# Tuning a helical minibinder against a DUF1573 protein

The target is a DUF1573 domain-containing protein from the Chryseobacterium group: MKNLLTTLFVLGSVAMLSAQTISFDKTTIDYGKVPYAGPSEKVFTVSNRGDKPLIISKVVASCGCTTPKWSRQPILPGKSAKITVGYDTTIAGEFLKLIEVHSNDPVQGRAALYIKGKIDPKK

The starting binder has 91 residues: DSLADEVMEVFLDYMAEYAGADEEDKEYFKKEYLRAKKAGSKKAMKRFKRKMIKRRRELAEELPDEDYDYEEVAELVTGILNMLVDLMANQ

Computed backbone of the complex, before any changes:
């Protein structure tokens, strides 16, 4: 006797629909140890793994010390774009900052990215 | 072309969700898109973009703006329309 529940689950899995799907090369970038006022920019690569156009509607930094830059044009299926994040490296000490990426991805419409590191004190 | 049509769908969804477009607005946008696509000229595509931006501005004046950053909406709408026009021009 065939398992009807298993058959329905398999059919349901195959019926997963087309959509825009946001994907990141990394969700955390560690600056490591950075000299005072040292290099401040890091890049997240955002990819559209889905089959519909992806838009990033908003990129929200947790503080003014973190400055995101991104393109407002759609990311077409199979294409990638960059989110560039600057950190104020004149703020000495350890940091861990959240960057929230809002998109039209129906599952991951709000994604979390992090930057962390330690800025040496001014000499 | 299928890619331009899909970006147009993203535009329609965005305008409805974030810019206050109703079903009559969506029909207007579709009609103007098809007109520009049929005409196929850069002039027609610029006219289409201008009409879409004009309607976005009118909608922004009609809505309470407490919940939305209208500058962010304007920037994103322009970004979507720029890609849409580029796709239409390359077909």
């Amino acid at each position: 006797m065939k398992n009807l529940l298993t058959t329905l689950f398999v059919l349901g899995s195959v019926a997963m629909l087309s959509a825009q799907t946001i994907s990141f090369d990394k969700t955390t970038i560690d600056y490591g140890k950075v000299p005072y006022a040292g290099p401040s920019e890091k890049v997240f690569t955002v990819s559209n793994r889905g089959d519909k156009p992806l838009i990033i509607s908003k990129v929200v930094a947790s503080c003014g010390c973190t400055t995101p830059k991104w393109s407002r044009q759609p990311i077409l299926p199979g294409k990638s774009a960059k989110i560039t994040v600057g950190y104020d490296t004149t703020i000495a000490g350890e940091f861990l900052k959240l960057i929230e990426v809002h998109s039209n991805d129906p599952v991951q419409g709000r994604a979390a990215l992090y930057i962390k590191g330690k800025i040496d004190p001014k000499k | 072309d299928s890619l331009a049509d899909e970006v147009m769908e993203v535009f329609l969804d965005y305008m409805a969700e974030y810019a206050g477009a109703d079903e009559e607005d969506k029909e207007y946008f579709k009609k103007e898109y098809l007109r520009a696509k049929k005409a196929g000229s850069k002039k027609a595509m610029k006219r289409f973009k201008r009409k879409m931006i004009k309607r976005r501005r009118e909608l922004a004046e009609e809505l309470p703006d407490e919940d939305y950053d209208y500058e962010e909406v304007a920037e994103l709408v322009t970004g979507i329309l720029n890609m849409l026009v580029d796709l239409m021009a390359n077909q």

The target site runs from Asp51 to Lys58 and from Arg72 to Pro77. It is mostly loop, with Ser57 and Lys58 in a strand, and the binder meets it with helices 1 and 4. Every structure and binding effect here comes from computation, not experiment. Each mutant is built on, and compared with, the reference: the best design so far.

## The two contact helices

Q: In binder helix 1, Glu6 forms a salt bridge with target Lys52 and rests on target Pro53, while Tyr18 has no steady contact. How does E6Q/Y18K look for binding?

A: Promising: predicted binding improves, and this mutant becomes the reference. Gln6 keeps the Pro53 contact without the salt bridge, Lys18 stays off the target, and binder Leu3 eases away from target Leu76. The salt bridge seems dispensable, but the contacts do not explain the gain.

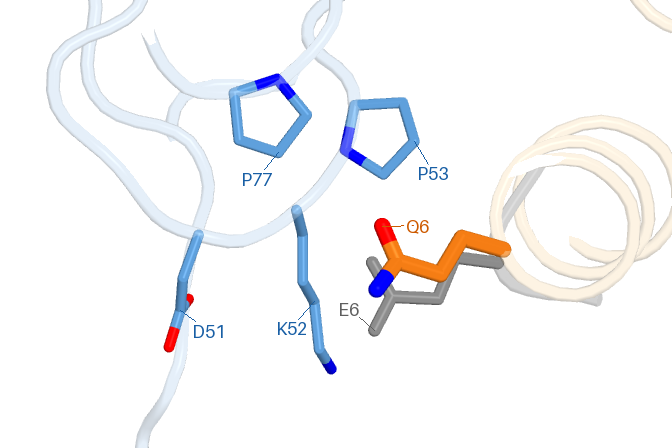
E6Q near target Lys52 and Pro53, with the old side chain gray, the new one orange and target residues blue. Throughout, dashed lines are the polar contacts of just the one model drawn; the discussion ignores those that don't recur across predictions.

Q: Binder Tyr14 lies against target Ile55, and Gly79 in helix 4 grazes target Arg72, Gln73 and Pro74. What does Y14V/G79I do to affinity?

A: It sharply reduces predicted affinity, leaving no reliable pose. Valine may not reach Ile55, or isoleucine may crowd the loop that glycine lets approach.

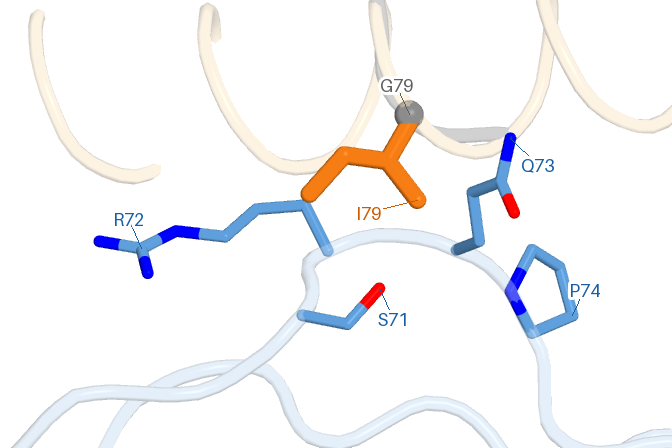
G79I overlaid on the reference pose, beside target Arg72, Gln73 and Pro74.

Q: In binder helix 4, Glu72 pairs with target Lys58, Leu76 touches target Ile55, Ser57 and Arg72, and Met83 touches target Gln73, Pro74 and Leu76. Does E72D/L76F/M83L cost us any binding?

A: Yes, much predicted binding is lost. Binder Asp72 pairs with target Arg72 instead, Phe76 touches only that arginine, and Leu83 loses Gln73. Binder Glu75 lets go of Arg72 and Ile80 of Ile55, despite new contacts elsewhere. Together the changes appear to shift the helix.

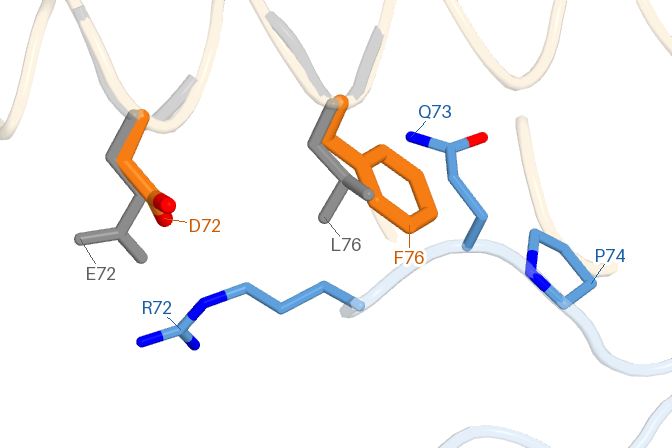
L76F and E72D near target Arg72, Gln73 and Pro74, with the old binder overlaid on the new pose.

Q: Binder Val10 touches target Pro53 and Ile55, Ile53 in binder helix 3 has no steady contact, and Met83 covers target Gln73, Pro74 and Leu76. Should I expect V10A/I53M/M83F to boost binding?

A: Yes, a boost is predicted, and this becomes the reference. Ala10 touches only Ile55, Met53 stays off the target, and Phe83 keeps methionine's partners. A flat ring may suit that largely nonpolar patch, though no change is tested alone.

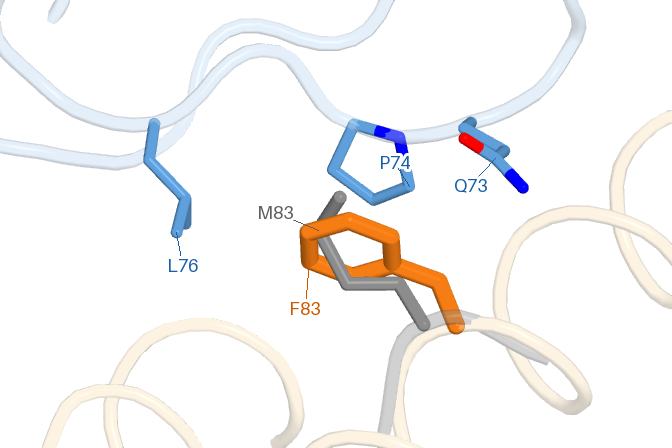
M83F against target Gln73, Pro74 and Leu76.

## The interface and its surroundings

Q: Glu61, in binder helix 3, has no lasting target contact. Does E61A sacrifice binding strength?

A: No, predicted strength is about the same, and the reference stays. Alanine makes no contact either, so this charge probably matters little.

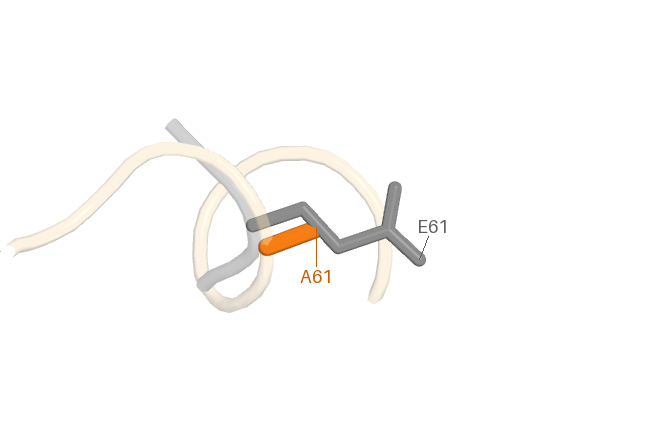
E61A, with no target residue close enough to draw.

Q: Binder Leu76 nestles among target Ile55, Ser57 and Arg72. How does L76Y look for binding?

A: Very poor: predicted binding deteriorates greatly, and the model finds no convincing pose. Tyrosine's rigid ring and hydroxyl probably do not fit the space leucine fills.

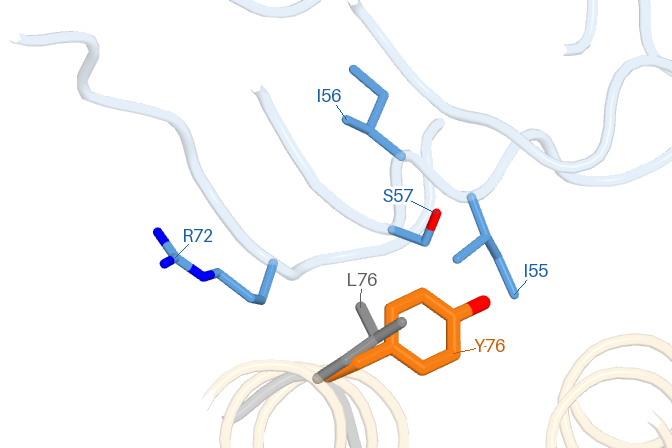
L76Y overlaid on the reference pose, among target Ile55, Ser57 and Arg72.

Q: Binder Gln6 rests on target Pro53. What does Q6F do to affinity?

A: It greatly reduces predicted affinity. Phe6 still touches Pro53, so the contacts offer no clear cause. A bulky nonpolar ring may be unwelcome near the charged target residues Asp51 and Lys52.

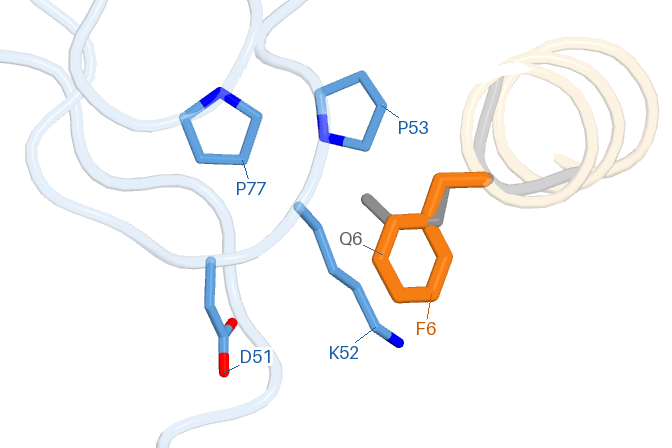
Q6F beside target Asp51, Lys52 and Pro53.

Q: Asp13, in binder helix 1, makes no steady target contact. Does D13E cost us any binding?

A: No cost: predicted binding holds, and the reference stays. Glutamate keeps the charge and likewise does not engage the target.

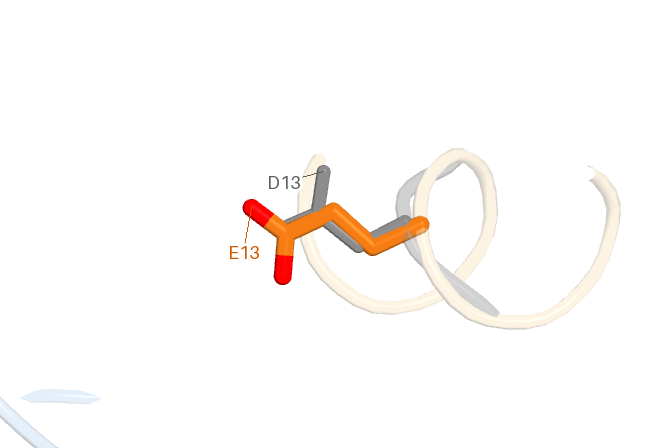
D13E, with no target residue near enough to show.

Q: Leu3, at the start of binder helix 1, only brushes target Leu76. Should I expect L3P to boost binding?

A: Yes, a boost is predicted, and this becomes the reference. Pro3 is just as lightly engaged, but binder Gln6 gains a hydrogen bond to the backbone of target Asp51. Proline often suits a helix's first turn and may help position Gln6.

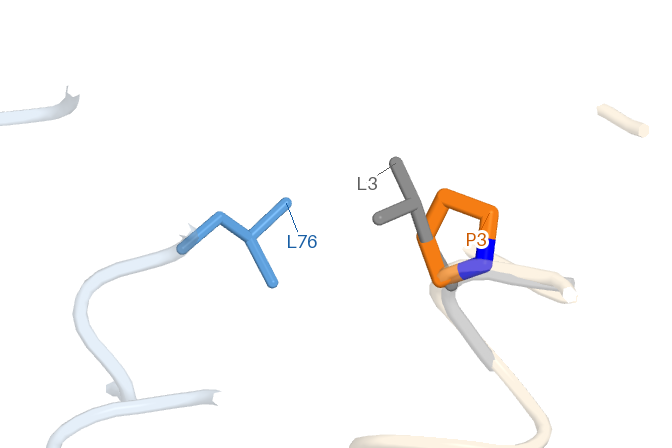
L3P near target Leu76.

## Contacts with the target's loops and strand

Q: Binder Val7 sits on target Pro53, and Gly79 skims target Arg72, Gln73 and Pro74. Does V7I/G79Y sacrifice binding strength?

A: Yes, predicted strength falls steeply. Ile7 adds target Pro74 and Leu76, Tyr79 presses on Arg72 and Gln73, and polar contacts form with target Ser57 and Lys58. However, binder Gln6 loses its hydrogen bond and Phe83 leaves target Leu76. Added bulk may force a poorer fit.

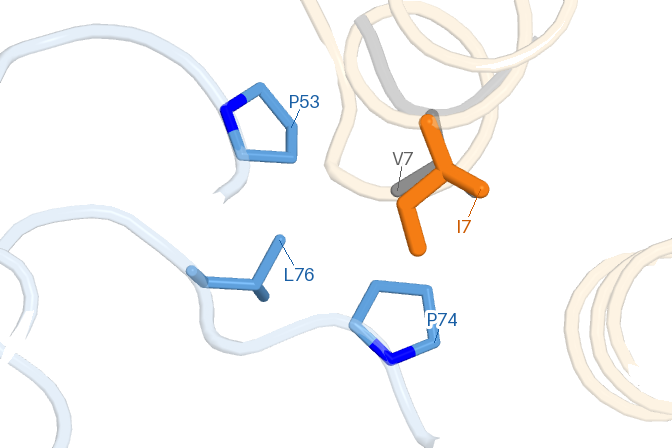
V7I among target Pro53, Pro74 and Leu76.

Q: Ile80, in binder helix 4, bridges target Ile55 and Pro74. How does I80L look for binding?

A: Poor: predicted binding deteriorates. Leu80 keeps both partners and binder Val7 now reaches Pro74, so no lost contact explains it. Isoleucine's branching may simply fit better.

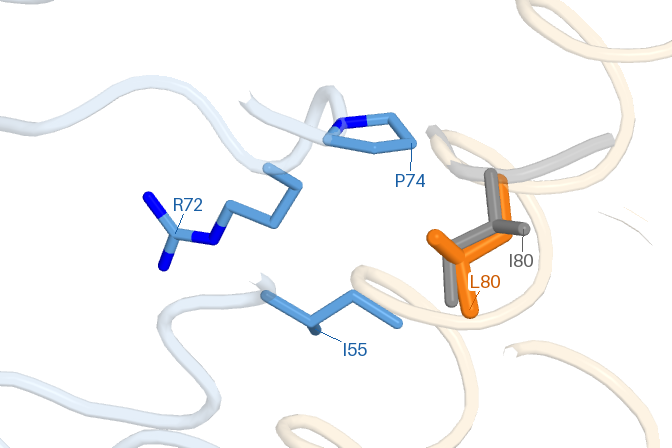
I80L near target Ile55, Arg72 and Pro74.

Q: Binder Gln6 contacts target Asp51 and Pro53, Glu75 forms a salt bridge with target Arg72, and binder Leu76 meets target Ile55, Ser57 and Arg72. What does Q6N/E75F/L76Q do to affinity?

A: It reduces predicted affinity drastically, with no dependable pose. Asparagine shortens a hydrogen-bonding side chain, phenylalanine removes a charge pair, and glutamine makes a nonpolar contact polar. Any of these could be responsible.

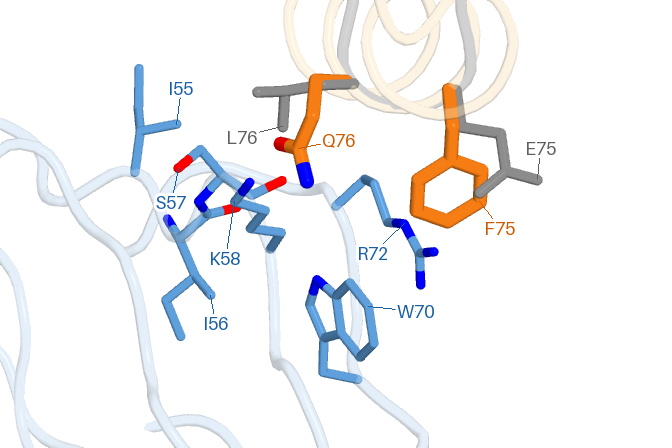
L76Q and E75F overlaid on the reference pose, near target Ile55, Ser57 and Arg72.

Q: Binder Glu72 lies along target Lys58. Does E72W cost us any binding?

A: Yes, some predicted binding is lost. Trp72 still touches Lys58, but probably misses the attraction an acidic side chain has for lysine.

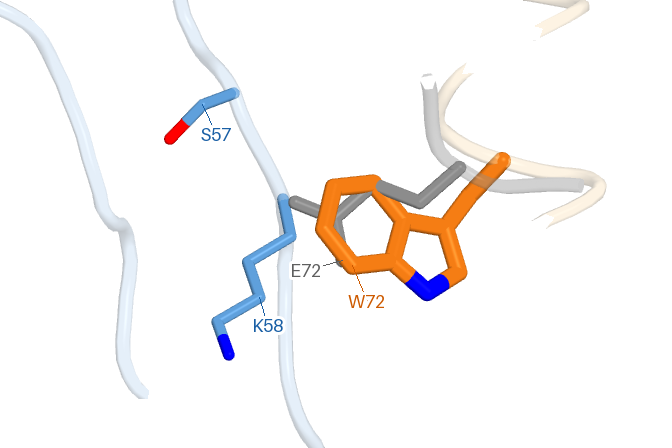
E72W beside target Ser57 and Lys58.

Q: Binder Phe83 covers target Gln73, Pro74 and Leu76. Should I expect F83D to boost binding?

A: No, expect a large decline, with no trustworthy pose. Short, charged aspartate is likely a bad partner for proline and leucine.

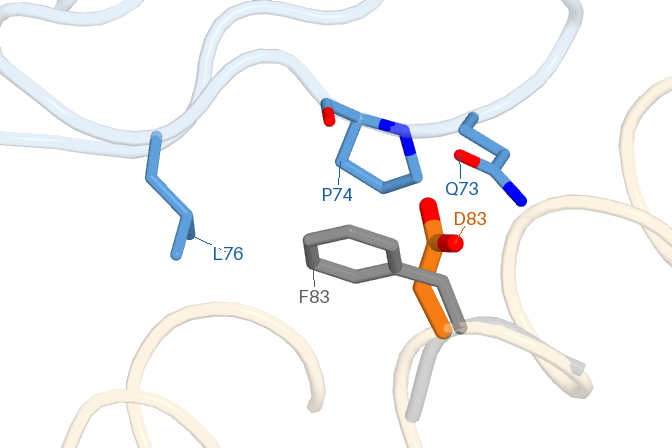
F83D overlaid on the reference pose, facing target Gln73, Pro74 and Leu76.

Q: Binder Gln6 bonds to target Asp51 and touches Pro53, while binder Glu72 meets target Lys58. Does Q6I/E72Y sacrifice binding strength?

A: Yes, predicted strength drops heavily, and the pose becomes uncertain. Isoleucine cannot make the side-chain hydrogen bond, and tyrosine lacks the negative charge. Both losses may contribute.

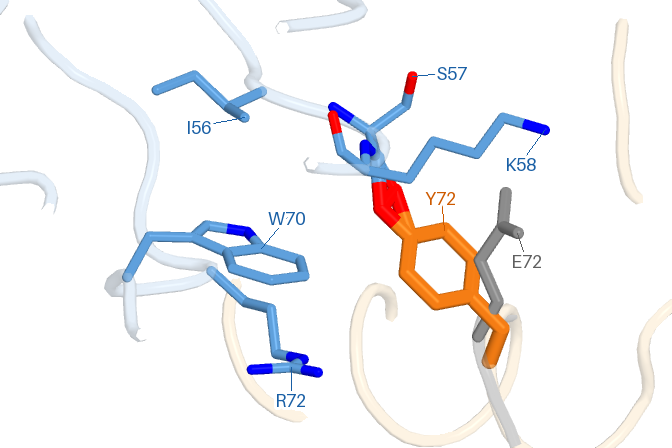
E72Y near target Ser57, Lys58 and Arg72.

Q: Binder Val7 touches target Pro53, binder Leu76 touches target Ile55, Ser57 and Arg72, and Phe83 touches target Gln73, Pro74 and Leu76. How does V7I/L76I/F83H look for binding?

A: Very poor: predicted binding deteriorates markedly. Ile7 moves to target Pro74 and Leu76, Ile76 loses Ile55, and His83 loses target Leu76. Binder Gln6 also gives up its hydrogen bond. The nonpolar fit seems disturbed in several places.

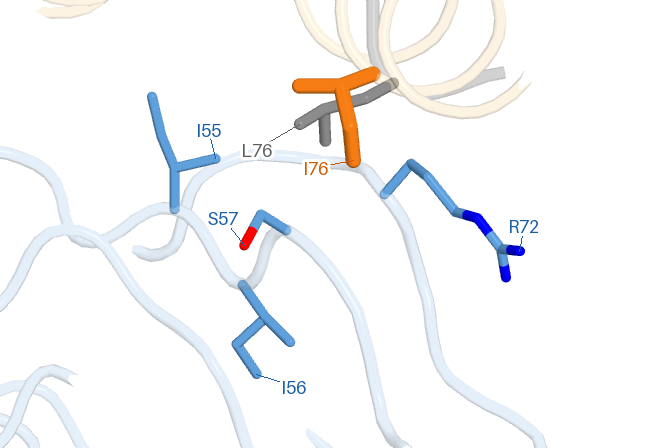
L76I among target Ile55, Ser57 and Arg72.

Q: Binder Arg35 (helix 2) and Arg56 (helix 3) have no steady target contact, while binder Leu76 meets target Ile55, Ser57 and Arg72. What does R35K/R56F/L76P do to affinity?

A: It reduces predicted affinity severely. Lys35 and Phe56 stay off the target, Pro76 keeps only Ser57, and binder Glu72 leaves target Lys58. Proline within helix 4 may distort it, though the other changes could contribute.

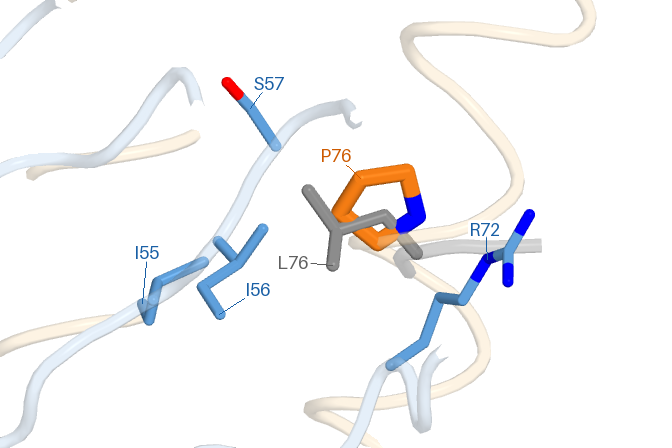
L76P near target Ile55, Ser57 and Arg72.

## What the target wants

The best design carries L3P/E6Q/V10A/Y18K/I53M/M83F. It is predicted to bind far better than the start, with a confidently modelled interface.

Its sequence is: DSPADQVMEAFLDYMAEKAGADEEDKEYFKKEYLRAKKAGSKKAMKRFKRKMMKRRRELAEELPDEDYDYEEVAELVTGILNFLVDLMANQ

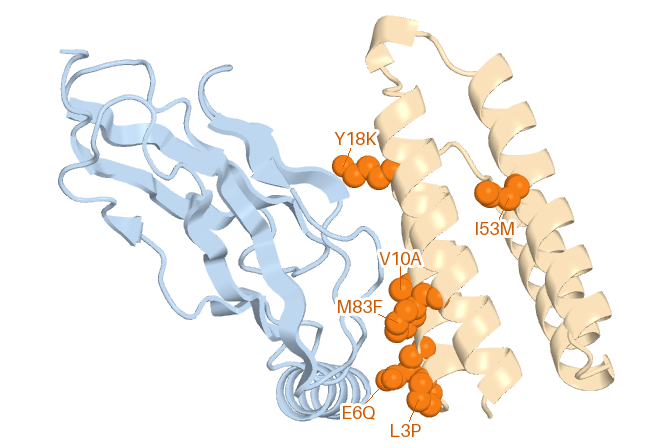
The final complex, with the target pale blue, the binder pale orange and the changed side chains as orange spheres.

The predictions favor a closely fitted nonpolar face on binder helix 4: Leu76 against target Ile55, Ser57 and Arg72, Ile80 between target Ile55 and Pro74, and Phe83 over target Gln73, Pro74 and Leu76. Beside it, they favor acidic binder residues, Glu72 and Glu75, facing target Lys58 and Arg72 respectively. On helix 1, they favor Val7 on target Pro53 and a polar Gln6 reaching the backbone of target Asp51, apparently helped by Pro3.

They argue against replacing binder Leu76 or Ile80, even with similar residues, and against charge at binder position 83 or large rings at 6 and 72. Bulk at 7 and 79 also looks risky, though it appears only in combined changes. Additional contacts do not guarantee better predicted binding.